Designing a minibinder for a carboxypeptidase regulatory-like domain

A tryptophan sits among the strands of this binding site, along with a run of glycines and several other nonpolar residues. The target is a carboxypeptidase regulatory-like domain-containing protein from Pseudomonadota, possibly just one domain of it. All structures here are computer models, and all effects on binding are predicted by evaluating those models rather than measured.

The target sequence is MQNRFISKFSIRLYLTLYLLVHAASSSAHGGGATLDAAGVSRTFTAVVLVSCFDDDNGPAENLIARVRDNSPPVPGLLVNLQLFKGNKAISITDTVSGDADYSPYVTLHGGPGVYYMIITKTDAGARSVDAEWHCQTVDNIHTGTEISISQFN

The starting minibinder, 93 residues long, is QPITFSQLMKRKDPNFGGEISLRMFNGKATLKPDLTIILEIDGEKETLNSDELEELIKDPEFKEYLKSKVDKEERHEVPEFINFLKAILKLAQ

Predicted starting complex, target first:
Amino acid sequence: MQNRFISKFSIRLYLTLYLLVHAASSSAHGGGATLDAAGVSRTFTAVVLVSCFDDDNGPAENLIARVRDNSPPVPGLLVNLQLFKGNKAISITDTVSGDADYSPYVTLHGGPGVYYMIITKTDAGARSVDAEWHCQTVDNIHTGTEISISQFN
Amino acid sequence: QPITFSQLMKRKDPNFGGEISLRMFNGKATLKPDLTIILEIDGEKETLNSDELEELIKDPEFKEYLKSKVDKEERHEVPEFINFLKAILKLAQ
């Protein structure tokens, strides 16, 4: 199984790489989900634990993140992102002005360790959302960034 | 205690639905409500179950394959994509 799977990936994708133009995405550090898909929960909450550490690019100093609501606008139904660590938080609400627009980045200068990234809504209703995030050094160079999804309900 | 994605699917929670995806560079992993995983790397898709994904993550040849698919400047981030796959796997189990 292992050799068959790897050979399948290695041989075909290797030849494809030589023949195709790559479309690299500079916004690739992210994730997407539908919050409150049944449309009935005012309290639906996504919690992502973000571990910031030194991956040999330097010590972690901050976490940046932003959020995008991909759903058509509904008055009073907005998506929030909050970063929290220690005794400090920073938050942003994605105001609806177009389907593809990200919020501005928010930055929390919490040093190394685990941050909470919390995504919520202002009312019940399904929202298709994307988020982007990075752990950074004091010079805003990407450094060790790992996640786990702690809550999605 | 937090409830996992798998537990939500088994309970048919009406608040739960849709997919969760994680992406970076040219890779994307999507966990579907039926607990299958769509792994897309450089435009090529594979459908896996959680056992197949777990075996793939442990294979050092897979890590080398991922490194071959990204630019030199991004290769140090391949462990972070493996972390995304592990996060997806944990939700599926």
């Amino acid at each position: 199984m292992q050799n068959r799977f790897i050979s399948k990936f290695s041989i075909r994708l290797y030849l494809t790489l030589y023949l195709l133009v790559h479309a690299a995405s500079s916004s690739a550090h992210g994730g997407g989900a539908t919050l409150d898909a049944a449309g009935v929960s005012r309290t639906f909450t996504a919690v992502v634990l973000v571990s910031c550490f030194d991956d040999d690019n330097g010590p972690a100093e901050n976490l940046i993140a932003r959020v995008r609501d991909n759903s058509p606008p509904v008055p009073g139904l907005l998506v929030n992102l909050q970063l929290f660590k220690g005794n400090k938080a920073i938050s942003i609400t994605d105001t609806v002005s177009g389907d593809a627009d990200y919020s501005p980045y928010v930055t929390l200068h919490g040093g190394p360790g685990v941050y909470y990234m919390i995504i919520t809504k202002t009312d019940a209703g399904a929202r298709s959302v994307d988020a982007e995030w990075h752990c950074q050094t004091v010079d805003n160079i990407h450094t060790g960034t790992e996640i786990s999804i702690s809550q999605f309900n | 205690q937090p409830i996992t994605f798998s537990q939500l699917m088994k309970r048919k929670d009406p608040n739960f639905g849709g997919e969760i995806s994680l992406r970076m560079f040219n890779g994307k992993a999507t966990l579907k409500p039926d607990l299958t995983i769509i792994l897309e790397i450089d435009g090529e898709k594979e459908t896996l179950n959680s056992d197949e994904l777990e075996e793939l993550i442990k294979d050092p040849e897979f890590k080398e394959y991922l490194k071959s698919k990204v630019d030199k400047e991004e290769r140090h981030e391949v462990p972070e994509f493996i972390n995304f796959l592990k996060a997806i796997l944990k939700l599926a189990q």

The binder's first strand pairs with the target's Gly30 to Gly32, while its fourth helix lies against the target's Trp133 and Ile147. Each design is compared with the parent, meaning the best design so far.

What does His76Tyr/Glu80Arg do in the binder's fourth helix? The design is predicted to bind far more weakly. Glu80 hydrogen bonds to the target's His29, His142 and Thr145 backbone, despite lying near the like-charged Asp55. Arg80 forms a salt bridge with Asp55 but gives up that network, while position 76 only grazes the target with either side chain. The lost bonds are a plausible cause, though the two mutations are not separated.

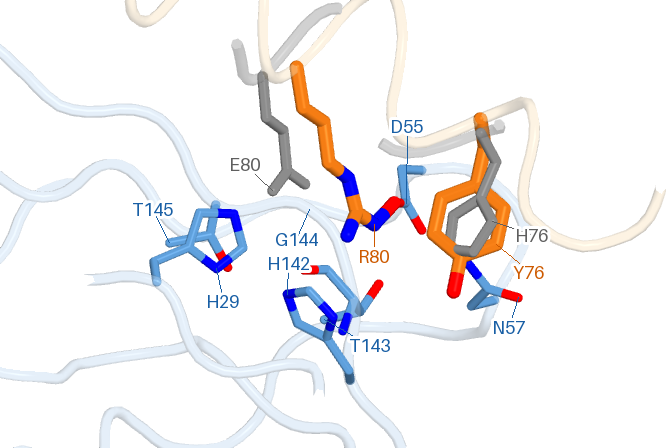
His76Tyr/Glu80Arg near the target's His29, Asp55 and His142, with old side chains gray, new ones orange and target residues blue. The close-ups each come from a single predicted structure, whose polar contacts are dashed; the discussion ignores those that don't recur across predictions.

How does Arg23Phe fare in the first strand? It is expected to give a weaker binder. Both residues make a backbone hydrogen bond with the target's Gly30, but only arginine adds a hydrogen bond to Tyr102 and a salt bridge with Glu132. The ring rests on the target's Gly30 and Gly31, apparently a poor exchange even though it removes a positive charge near the target's Arg68.

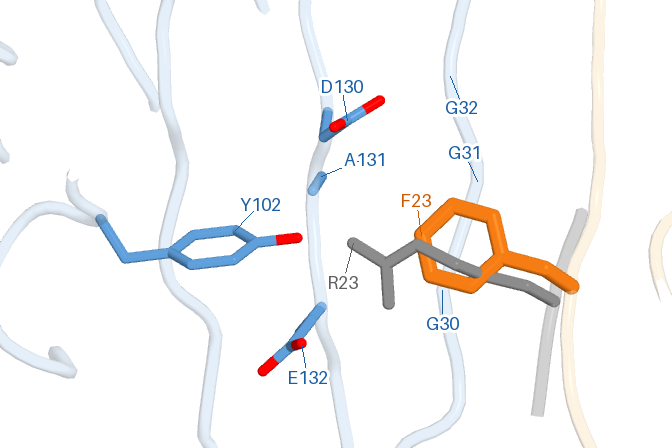
Arg23Phe with the target's Gly30, Gly31, Tyr102 and Glu132.

What if two binder glutamates change together, in Glu19Lys/Glu46His? The pair is predicted to be severely damaging, and the model cannot place the binder reliably. In the parent, Glu19 brushes the target's Gly32 to Thr34, and Glu46, in the fourth strand, forms a salt bridge with the target's Lys8 and touches Phe9. Neither mutation can be blamed individually.

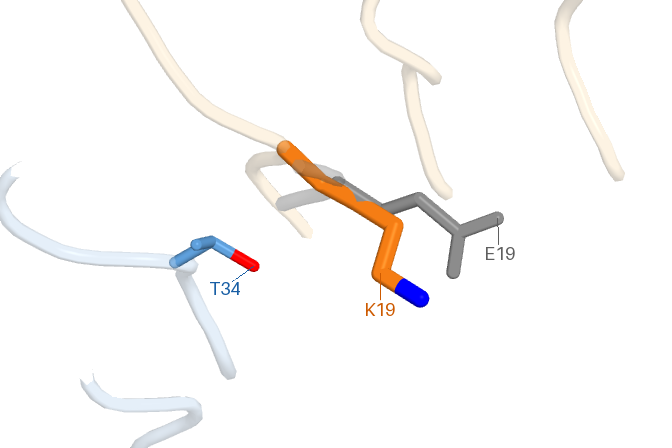
Glu19Lys beside the target's Thr34.

Does Glu80His suit the fourth helix? It comes out far behind in the prediction. The histidine settles against the target's Phe53 and Glu146, and the hydrogen bonds to His29, His142 and Thr145 vanish. The binder's Asn83 also loses its bond to the target's Ile147 backbone, as it does in the Arg80 design. Together these results suggest that glutamate's hydrogen bonds hold this helix in place.

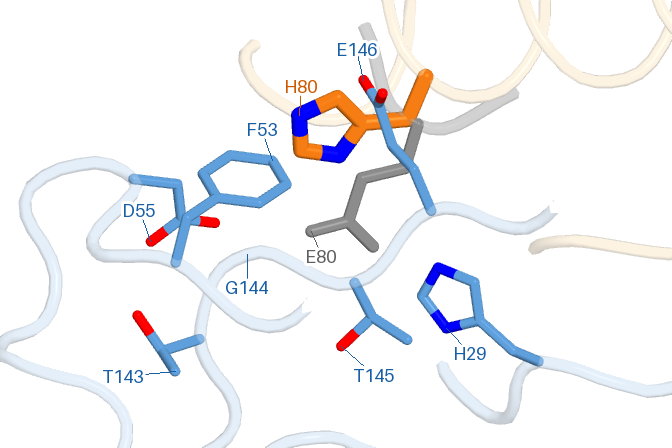
Glu80His among the target's His29, Phe53, Thr145 and Glu146.

What comes of Leu8Phe/His76Tyr, in the first and fourth helices? This design is predicted to bind more tightly and becomes the parent. Where His76 only skims the target's Asn57, Tyr76 lies against His142. Phe8 lacks the steady contact that Leu8 has with the target's Asn153. The binder also shifts, bringing its Ile20 onto the target's Ala33 and taking its Phe5 off Phe152. The new contact between rings may help, but the credit belongs to the pair.

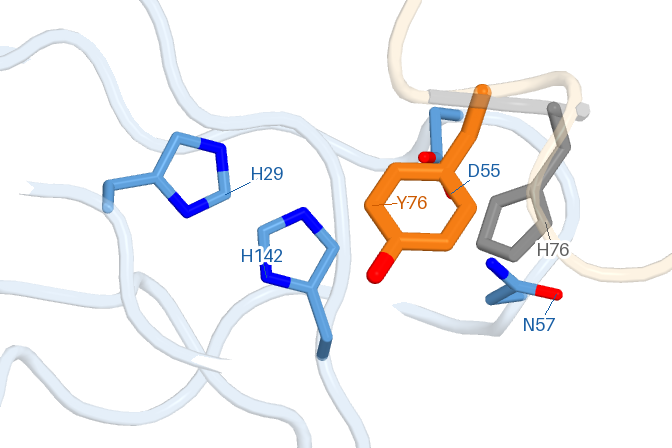
His76Tyr near the target's Asn57 and His142.

What happens when Ile20Ala shortens a side chain in the first strand? The mutation is computed to be highly unfavorable, and no dependable bound arrangement emerges. Ile20 covers the target's Ala33 and Phe152, and a lone methyl group probably leaves that nonpolar patch unfilled.

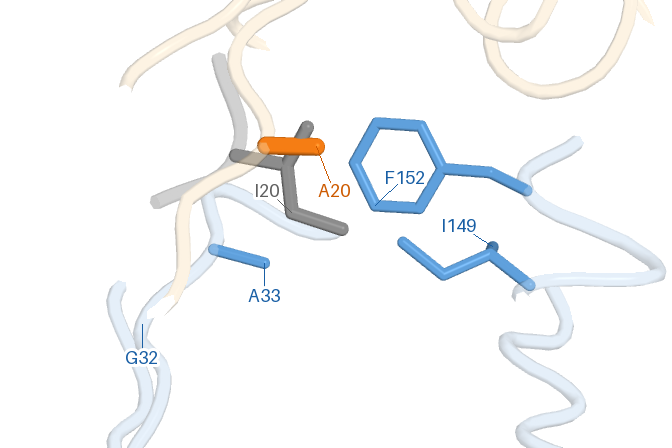
Ile20Ala laid onto the parent's pose, with the target's Ala33, Ile149 and Phe152.

And Leu22His, two residues along the strand? This is expected to be a much weaker binder. Leu22 nestles against the target's Trp133 and Ile147, whereas histidine makes only glancing contact with Gly30 and Gly31. The binder moves, and its Glu80 loses hold of the target's Thr145. A polar ring seems ill suited to this greasy surface.

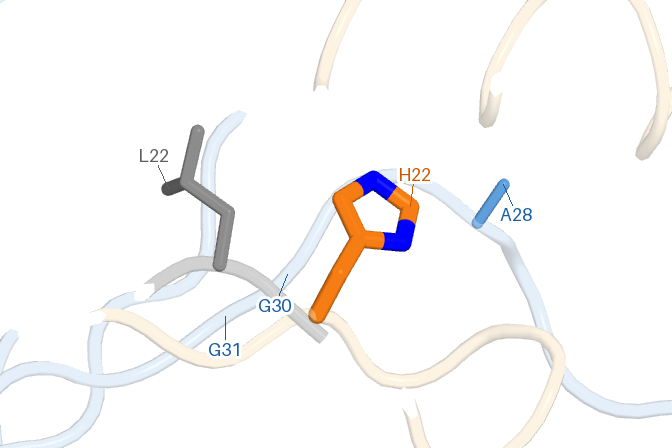
Leu22His near the target's Ala28, Gly30 and Gly31, with the parent laid onto the new pose.

What is the effect of Phe16Arg, in the loop before the first strand? It is predicted to be advantageous, and the design becomes the parent. The ring's contact with the target's Phe152 goes, but the binder repositions and gains two backbone hydrogen bonds, from Arg16 to the target's Ala37 and from Gly18 to the target's Thr34. The benefit seems to lie in longer strand pairing, since arginine forms no salt bridge with the target.

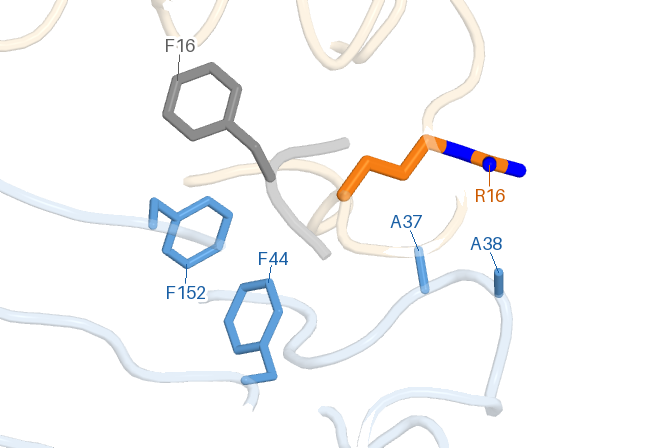
Phe16Arg with the target's Ala37, Ala38, Phe44 and Phe152.

How does the larger side chain of Ile20Trp do? The design is predicted to bind much more weakly. In this parent Ile20 rests on the target's Phe152. Tryptophan reaches Ala33 and Ile149 as well, but the binder is displaced. Taken with the alanine result, this suggests a space that fits a medium-sized side chain, where extra contacts do not make up for excess bulk.

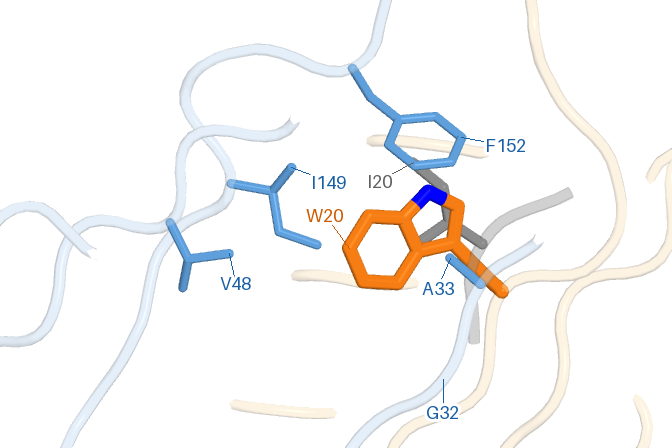
Ile20Trp among the target's Ala33, Val48, Ile149 and Phe152.

What about Pro14Trp, in the binder's loop? It comes out behind in the prediction. Proline lightly touches the target's Asp36, Ala38, Val40 and Ser41, while tryptophan finds no lasting partner. The binder's Arg16 actually gains hydrogen bonds to the target's Asp36 and Ser41, so the contacts do not readily explain the result. Proline's rigidity may help shape the loop.

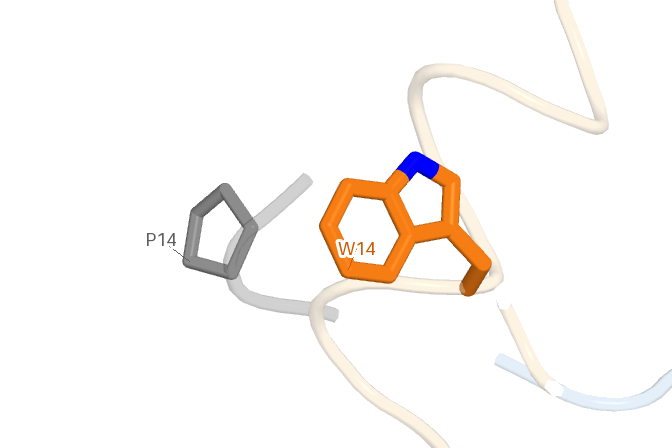
Pro14Trp, with the parent laid onto the new pose and no target residue close enough to draw.

Is there room for Gly17Phe where the loop meets the strand? The mutation is computed to be unfavorable. Gly17 lies close to the target's Thr34, Asp36, Ala37, Phe44 and Phe152, and phenylalanine keeps only a faint contact with Ala37. The binder shifts, and its Gly18 loses the backbone bond to the target's Thr34.

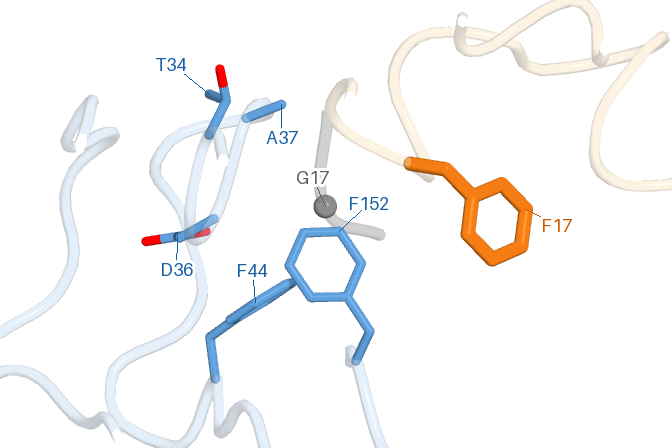
Gly17Phe with the target's Thr34, Ala37, Phe44 and Phe152.

What does Gly17Tyr do at the same spot? It too is expected to give a weaker binder. Tyrosine finds the target's Asn153, but again the binder moves and the bond from its Gly18 to the target's Thr34 breaks. Glycine's small size or flexibility probably lets the backbones meet in a way neither ring allows.

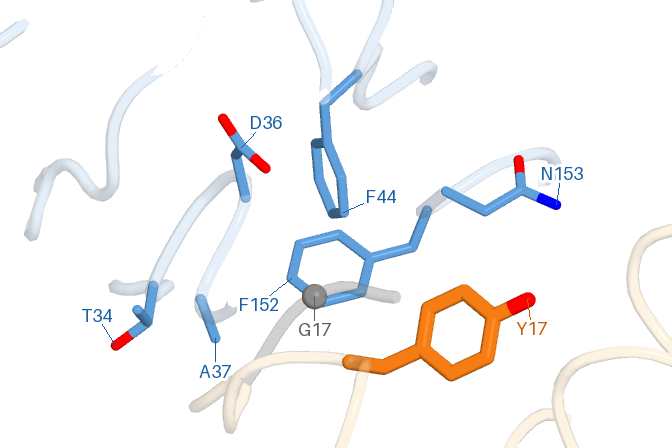
Gly17Tyr near the target's Thr34, Phe152 and Asn153.

How does Ile20Trp/Asp59His turn out, pairing the strand mutation with one in another loop? It falls far behind in the prediction. Trp20 again spreads over the target's Ala33, Ile149 and Phe152, while position 59 trades a slight touch on the target's Ile6 for one on Asn3. Tryptophan alone brings a large predicted loss, so it is the likely cause, and His59 offers no evident rescue.

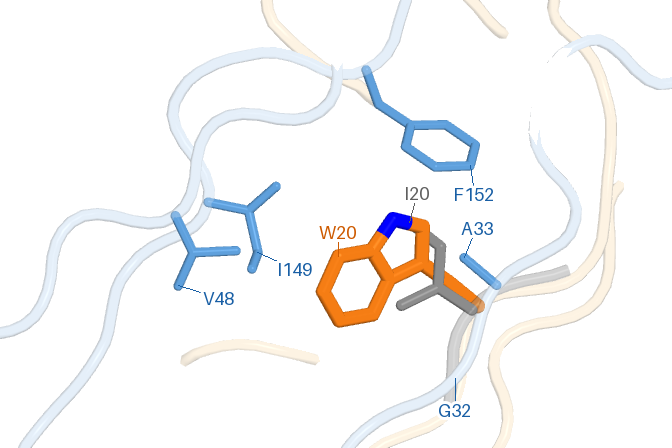
Ile20Trp from this pair, with the target's Ala33, Ile149 and Phe152.

What follows from Glu46Tyr/Glu77Leu, in the fourth strand and fourth helix? The pair is predicted to be tolerated, with little change, and the parent is kept. Glu46 by now only grazes the target's Lys8, and Tyr46 has no consistent contact. Leu77 reaches the target's His142, whereas Glu77 has no steady partner. Both effects may be small, or they may cancel.

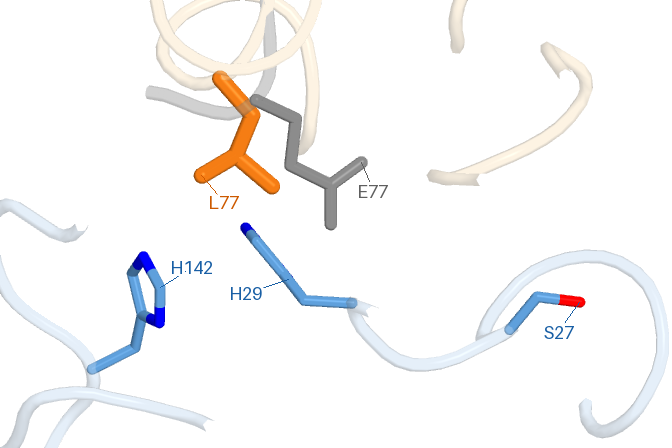
Glu77Leu near the target's Ser27, His29 and His142.

What does Ser21Asp do in the middle of the paired strand? The design is predicted to bind far more weakly. Ser21 bonds to the target's Gly32 backbone through both its own backbone and its hydroxyl. Aspartate makes neither bond, and as the binder shifts, its Gly18 loses the target's Thr34, its Leu22 leaves Trp133, and its Arg23 no longer rests on Gly30. A carboxylate cannot donate a hydrogen bond as serine does, which may unsettle the whole strand.

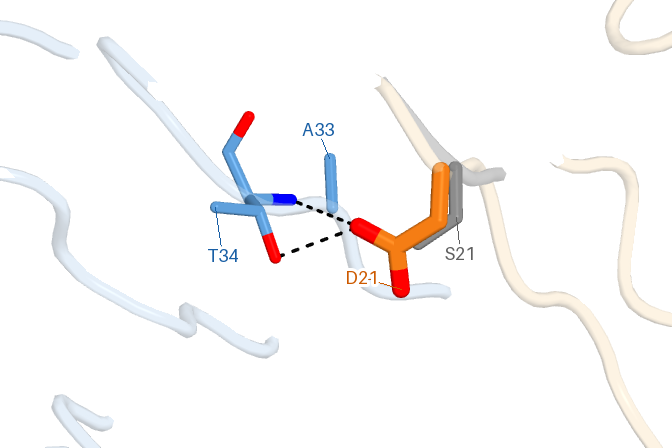
Ser21Asp beside the target's Ala33 and Thr34, with the parent laid onto the new pose.

The best design overall carries Leu8Phe/Phe16Arg/His76Tyr and is expected to be a much stronger binder than the start. In its confidently modelled complex, the binder's Phe5 and Phe8 do contact the target's Phe152 and Asn153, respectively.

Its sequence is QPITFSQFMKRKDPNRGGEISLRMFNGKATLKPDLTIILEIDGEKETLNSDELEELIKDPEFKEYLKSKVDKEERYEVPEFINFLKAILKLAQ

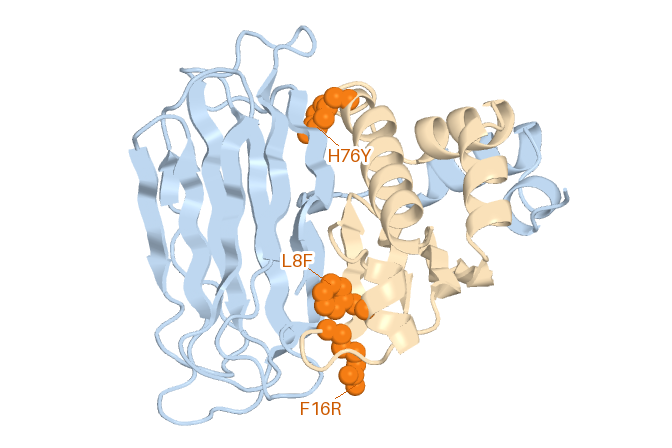
The whole final complex, with the target pale blue, the binder pale orange and the side chains of Leu8Phe/Phe16Arg/His76Tyr as orange spheres.

For this target, the predictions favor a binder strand paired along the target's Gly30 to Thr34, with backbone bonding extended to Ala37. That strand does best with a medium nonpolar residue at 20 against the target's Phe152, serine at 21 bonding to Gly32, leucine at 22 against Trp133 and Ile147, and arginine at 23 reaching Tyr102 and Glu132. In the preceding loop, the predictions prefer Pro14, Arg16 and Gly17. In the fourth helix they favor Glu80 for its bonds to the target's His29, His142 and Thr145, and Tyr76 against His142, though its gain appears only together with Phe8. They argue against aromatic bulk at binder positions 14, 17 and 20, against shrinking residue 20 to alanine, against aspartate at 21 or histidine at 22, and against trading away the polar contacts of Arg23 and Glu80.